Engineer: The binder covers a surface of helices, strands and loops on large ribosomal subunit protein uL13 from the Parcubacteria group.

The target sequence is MNRTPRTRTSASSEAEWHVLNADGRILGRLANEAAQLLLGKHRTDARPHTVCPVYVVVTHTDRVAVTGSKETEKTYYRHTGYPGGLKQRTLAEQRRRDSRRIVLDAVAGMLPKNNLRQLRLGHLKLYRGSEHPHAAQVGTTA

The starting 86-residue minibinder is SEEEMRERLKEMLLARARRNGVDLEPFERMLDEMFALDPDEPVDWVEFMDIKDKYTVGLPAPAQILYNAAMVAVAQFLREVRRRRQ

Computed backbone of the complex, before any changes:
Amino acid sequence: MNRTPRTRTSASSEAEWHVLNADGRILGRLANEAAQLLLGKHRTDARPHTVCPVYVVVTHTDRVAVTGSKETEKTYYRHTGYPGGLKQRTLAEQRRRDSRRIVLDAVAGMLPKNNLRQLRLGHLKLYRGSEHPHAAQVGTTA
Amino acid sequence: SEEEMRERLKEMLLARARRNGVDLEPFERMLDEMFALDPDEPVDWVEFMDIKDKYTVGLPAPAQILYNAAMVAVAQFLREVRRRRQ
């Protein structure tokens, strides 16, 4: 491939960083926004078989909002190999233990189910509160 | 054996890191932390990503990609070990 993509607009040479504040955001909409960024939907050089150099920082995952009765009915598995088993957590329990899993699982569900999904998820940086170590990369928070 | 498979995977990942000019000492520490996780527990991607992110703060994107790929490889290995023990 000898063509250069038409756009390479980022604060760093080839990496692009975004911050999303989850506080008060509905989980499904937040997760869809993060997934679209990770897929590079805003870029003209994105391809289904490549991982874009786009990084998404999600802050305040403790305070992400859910709709309806999902707080008590949505479940997260602790152990594999027992479908629908008693070794699972509610969303409320998962939020207390580690809310980042709630956002991670939601974003993962919005990504294509292929060998790139876990690699794309590695570009997702999740933080329960406001603090994170990526200020230099984000550049816009200074 | 599990130990032989683990050592072969670790050697392969270190060789790739060396070929790509990545500092091997922190890279190997990341691998050792991940290999120390209990394979009898399901893979917890948040835990794996926490370990990887600790070692990649401030690194340029090519290095982060390499660390990320190594994380995925180790997580897949531990999942396979768990499957075989069942």

Analyst: The structures and binding effects are all computed, and none has been tested experimentally. Mutations are always in the binder, and each candidate is built on and compared with the best design so far.

Engineer: Loop residue E41 grazes target H79. In helix 3, V46 meets target R101 and D53 salt-bridges target K125. Is E41D+V46Q+D53N worth it?

Analyst: Probably not; binding is predicted to fall. No reliable pose emerges. Losing a hydrophobic contact or a charge pair could be responsible.

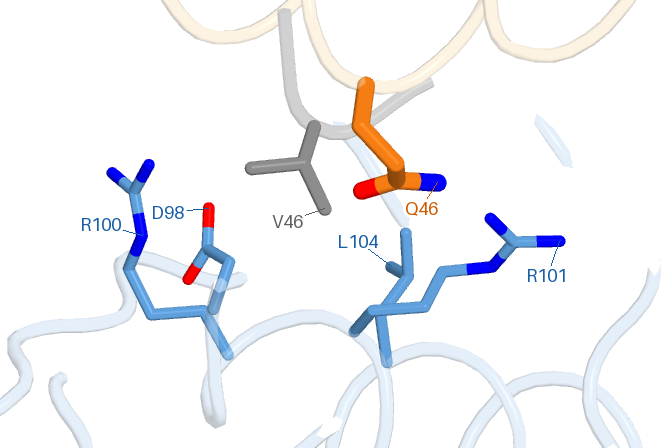
V46Q overlaid on the earlier pose near target R100, R101 and L104, with the old side chain gray, the new one orange and target residues blue. The close-ups each come from a single predicted structure, whose polar contacts are dashed; some don't hold up in repeat predictions, and the text doesn't count them.

Engineer: W45, in helix 3, rests against target Q118. How does W45H alter recognition?

Analyst: Predicted recognition worsens, and the binder's placement becomes uncertain. Histidine may be too polar here.

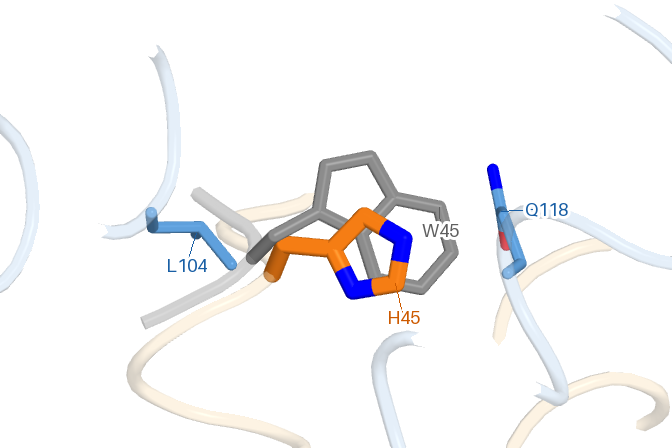
W45H beside target L104 and Q118.

Engineer: How does V46L, at the contact with target R101, change affinity?

Analyst: The prediction raises it greatly, so we keep it. Leucine reaches target R100 and L104 as well as R101. Its extra length likely fits against the target leucine and the arginines' nonpolar stems.

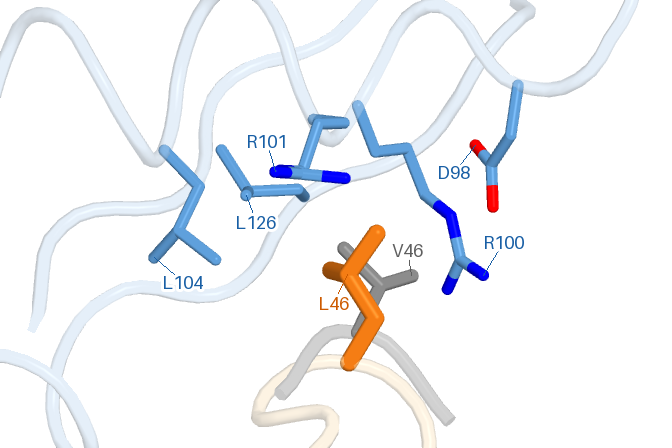
V46L among target R100, R101 and L104.

Engineer: In helix 4, Q64 skims target W17, Y55 and K125, and I65 skims Y55. N68 hydrogen-bonds to target L119's backbone and lies against G122. Tell me plainly whether Q64K+I65K+N68D helps or harms.

Analyst: It harms predicted binding badly, leaving no trustworthy pose. Aspartate lacks asparagine's hydrogen-bond donor, and K64 might repel target K125, but the effects can't be separated.

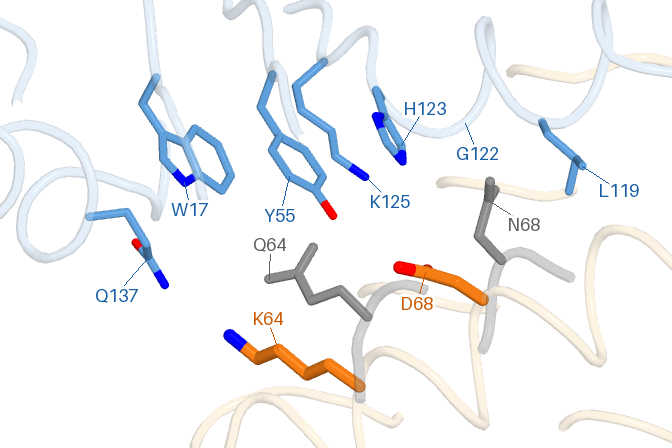
N68D and Q64K near target Y55, L119, G122 and K125.

Engineer: W45 contacts target Q118, and loop residue V57 contacts target P133. Is W45M+V57I worthwhile?

Analyst: Probably, yes. A gain in binding is predicted, and both carry forward. Each keeps its partner, so the contacts don't explain the gain or assign the credit.

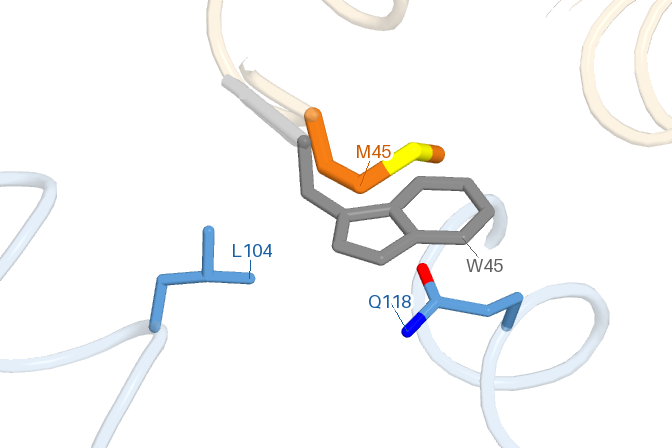
W45M beside target L104 and Q118.

Engineer: I65 brushes target Y55, A69 brushes target L119, and N68 bonds to L119's backbone. What does I65Y+N68T+A69T do to recognition?

Analyst: Modelled recognition becomes much worse. The binder shifts, with Y65 against target V51 and both threonines against L119. The backbone bond is gone, perhaps because threonine is too short.

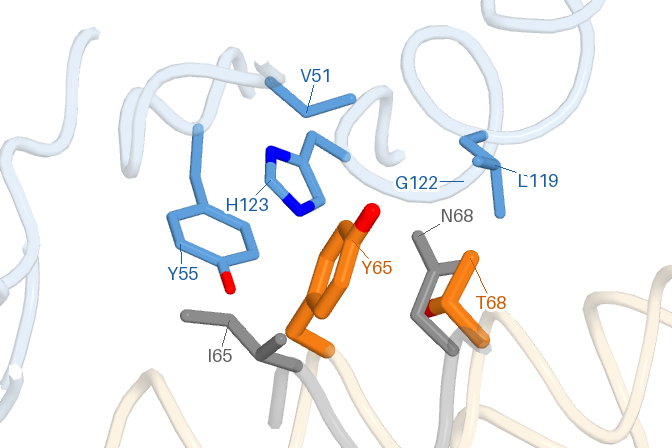
N68T and I65Y near target V51, Y55 and L119.

Engineer: Q64 now lies against target Y55, which I65 hardly reaches. How does Q64E+I65A change affinity?

Analyst: It probably rises, by the prediction, and both stay. E64 adds a hydrogen bond to Y55 and a salt bridge to target K125, while A65 has no lasting contact. An acid plausibly suits that lysine, though the alanine may contribute.

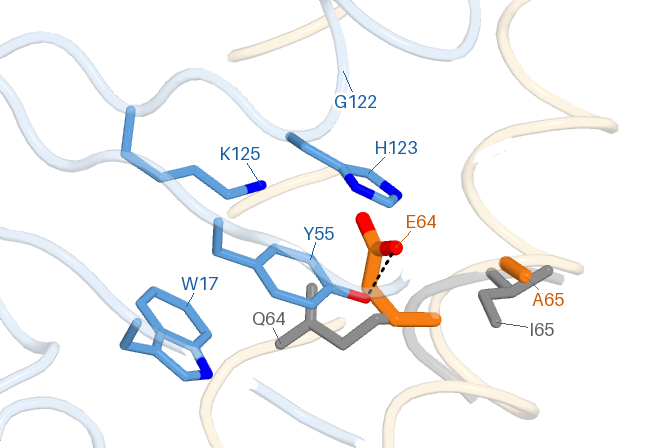
Q64E and I65A near target Y55 and K125.

Engineer: M49, in helix 3, meets target L104. Binder R79, in helix 4, has no stable partner. Does M49K+R79D help or harm?

Analyst: Neither, really, in the prediction, so we leave it out. D79 has no partner either. K49 keeps the L104 contact and hydrogen-bonds to the backbone of target L121 and L124, perhaps only offsetting the cost of sheltering its charge.

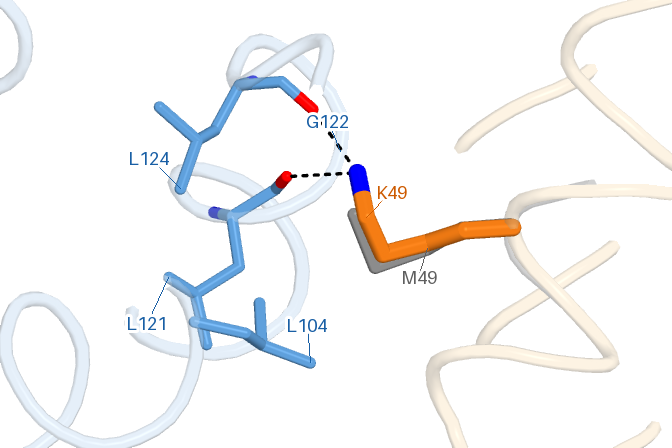
M49K among target L104, L121 and L124.

Engineer: M45 currently grazes target Q118, L46 spans target R100, R101 and L104, and I57 meets target P133. Is reverting with M45W+L46V+I57V worth it?

Analyst: Probably not; predicted binding falls sharply. W45 contacts Q118 and V57 keeps P133, but V46 holds only R101. Given V46L's effect alone, losing leucine likely explains much of this.

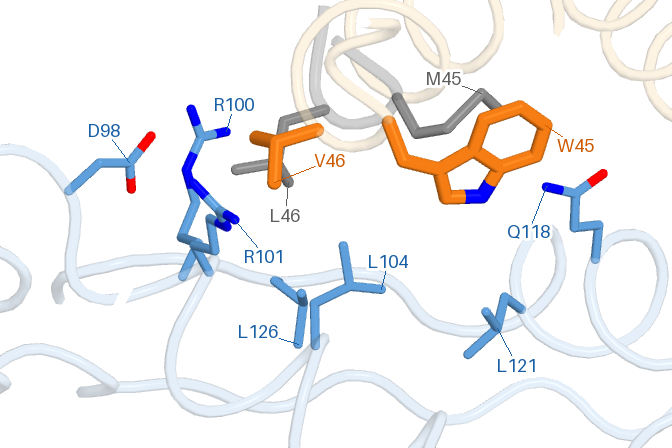
L46V and M45W near target R100, R101, L104 and Q118.

Engineer: M34 in helix 2, and L66 and A75 in helix 4, have no persistent target contacts. How does M34L+L66V+A75I alter recognition?

Analyst: Predicted recognition improves, and all three are kept. L34 and V66 remain out of contact, I75 just reaches target Q118, and M45 gains target L104. Changed packing within the binder may seat it better.

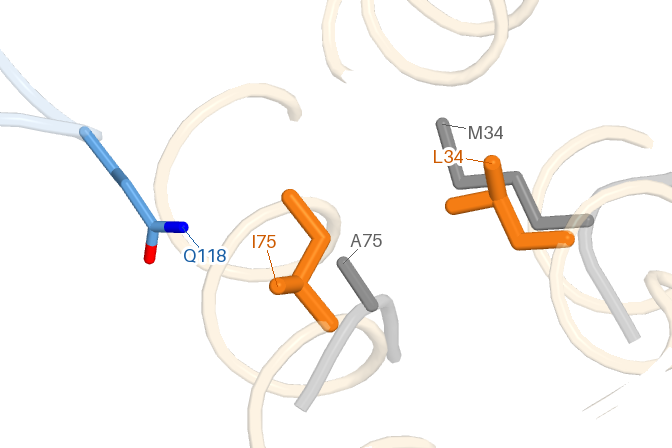
A75I and M34L, with target Q118.

Engineer: M45 touches target L104 and Q118, and I57 touches target P133. K52, in helix 3, bonds to target G122's backbone near the like-charged K125. How does M45H+K52E+I57M change affinity?

Analyst: The prediction lowers it greatly. M57 keeps P133, H45 bonds to Q118's backbone, and E52 pairs with K125. But the binder shifts, losing the G122 bond, D53's salt bridge and both helix 3 methionines' contacts with L104. The new interactions apparently can't compensate.

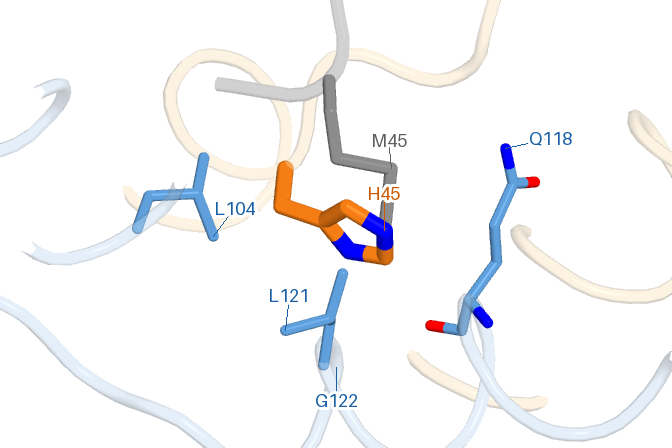
M45H near target L104, Q118 and L121.

Engineer: D53 pairs with target K125, and A69 brushes target L119. Plainly, does D53F+A69W help or harm?

Analyst: It harms modelled binding severely. F53 meets target Y127 and P133, and W69 lies on L119, but D53's salt bridge goes and E64 loses target Y55. Added aromatic contact seems a poor exchange.

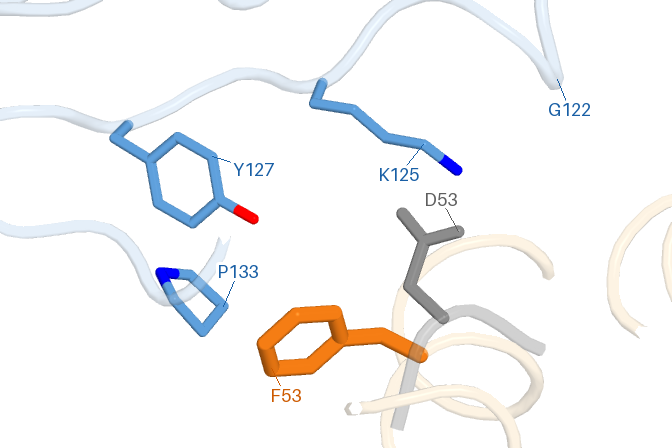
D53F near target K125, Y127 and P133.

Engineer: I57 rests on target P133, and V72, in helix 4, on target Q118 and L119. Is I57F+V72S worth making?

Analyst: Probably not; a large loss of binding is predicted. F57 keeps P133 and S72 hydrogen-bonds to Q118, but position 72 no longer covers L119, and N68 loses its backbone bond. Valine may help hold that helix in place.

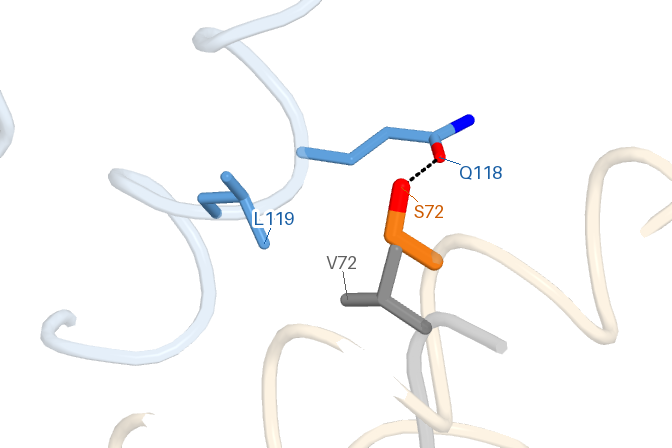
V72S beside target Q118 and L119.

Engineer: E64 engages target Y55 and K125, while A69 skims target L119. How does E64S+A69I alter recognition?

Analyst: Predicted recognition is about unchanged, so neither is adopted. S64 only grazes Y55, and I69 only grazes L119. E64's bonds may matter less than they appeared to, unless isoleucine compensates.

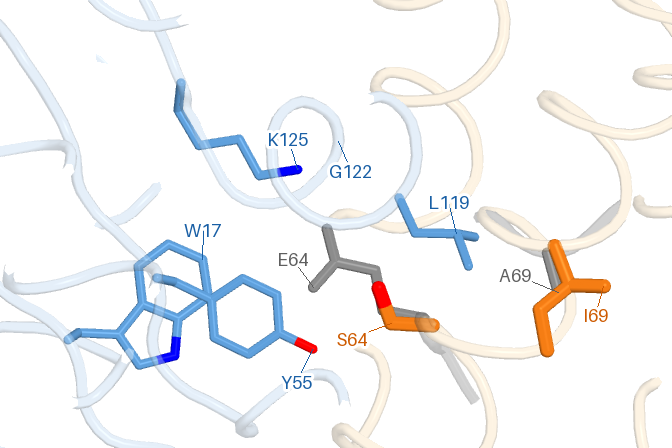
E64S and A69I near target Y55, L119 and K125.

Engineer: L46 sits against target R100, R101 and L104. What does L46P do to affinity?

Analyst: Predicted affinity drops steeply, with no dependable pose. Proline lacks leucine's reach and may distort helix 3.

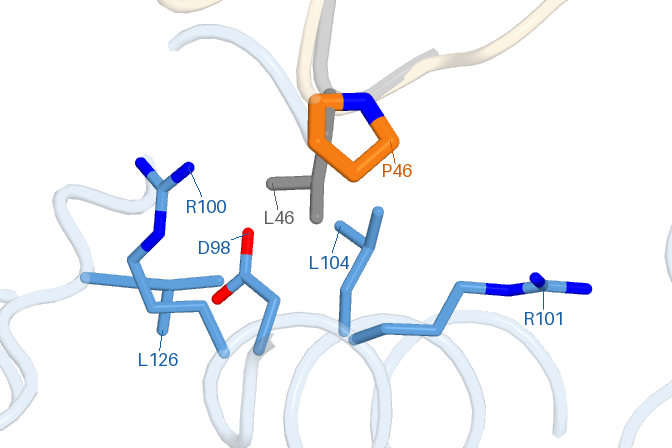
L46P overlaid on the earlier pose near target R100, R101 and L104.

Engineer: Loop residue P42 leans on target H79. Does P42E help or harm?

Analyst: Neither, really; predicted binding is similar, and proline stays. Glutamate also touches H79, suggesting this contact isn't selective.

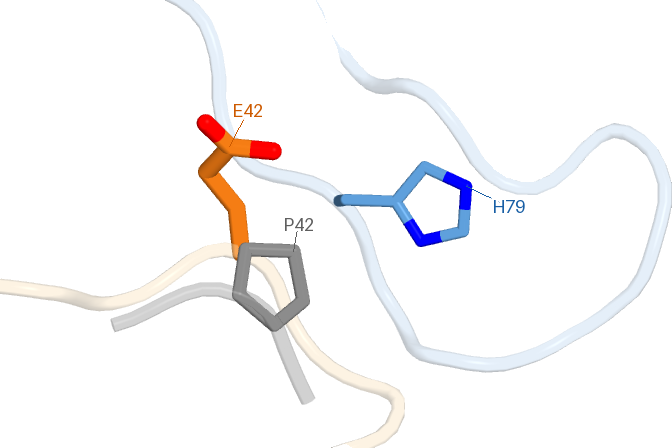
P42E beside target H79.

Engineer: Take L46 again, against target R100, R101 and L104. Is L46W worth it?

Analyst: Probably not; binding is predicted to fall a long way. Tryptophan keeps those partners and adds target D98. However, M45 loses L104, E64 its hydrogen bond to target Y55, and N68 its bond to target L119. The ring's bulk likely unsettles the wider interface, despite other new contacts.

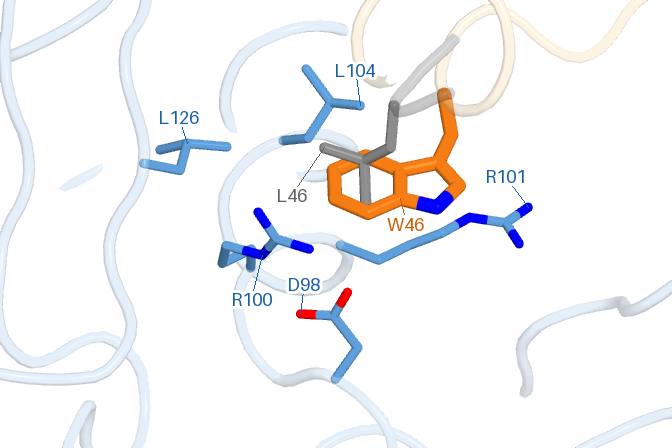
L46W among target D98, R100, R101 and L104.

Engineer: In helix 3, D50 salt-bridges target R100, as D53 does target K125. How does D50M+D53R alter recognition?

Analyst: Predicted recognition worsens greatly, and no convincing pose remains. Both acids are gone, and R53 may repel K125.

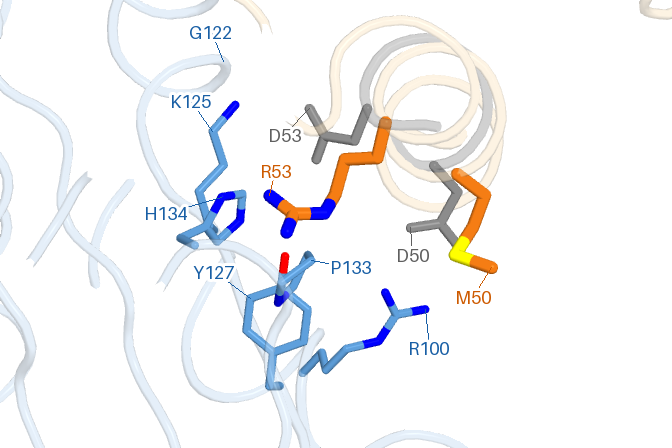
D53R and D50M overlaid on the earlier pose near target R100 and K125.

Engineer: Which design comes out best overall?

Analyst: The one carrying M34L+W45M+V46L+V57I+Q64E+I65A+L66V+A75I. Its predicted binding is far better than the start's, with a confidently modelled interface.

Its sequence is SEEEMRERLKEMLLARARRNGVDLEPFERMLDELFALDPDEPVDMLEFMDIKDKYTIGLPAPAEAVYNAAMVAVIQFLREVRRRRQ

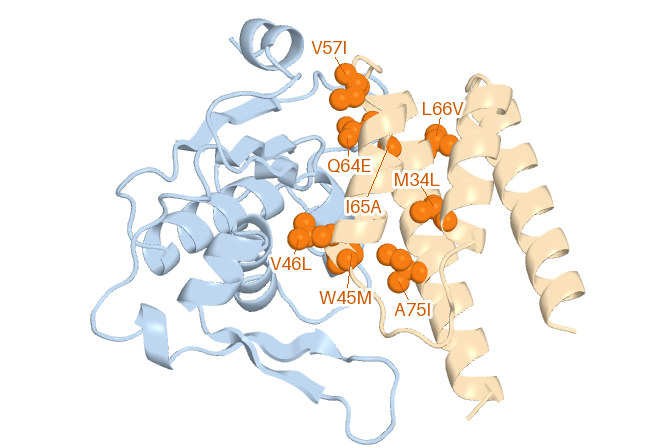
The final complex, with the target pale blue, the binder pale orange and side chains differing from the start as orange spheres.

Engineer: So what does this target want from a binder?

Analyst: The predictions favor medium-sized hydrophobic side chains around target L104. Leucine at binder position 46 is the clearest case, beating valine, proline and tryptophan, with M45 and M49 alongside. They also favor I57 on target P133 and V72 on target Q118 and L119.

The favored polar contacts are the acids D50 and D53 facing target R100 and K125, and the hydrogen-bond donors K52 and N68 facing the backbone of target G122 and L119. Evidence beyond position 46 comes mostly from combined mutations, so it is less certain. Binder positions 42, 49 and 64 appear more tolerant.

The predictions argue against histidine at 45, proline or great bulk at 46, removing those two acids, and adding contacts at the expense of the backbone hydrogen bonds.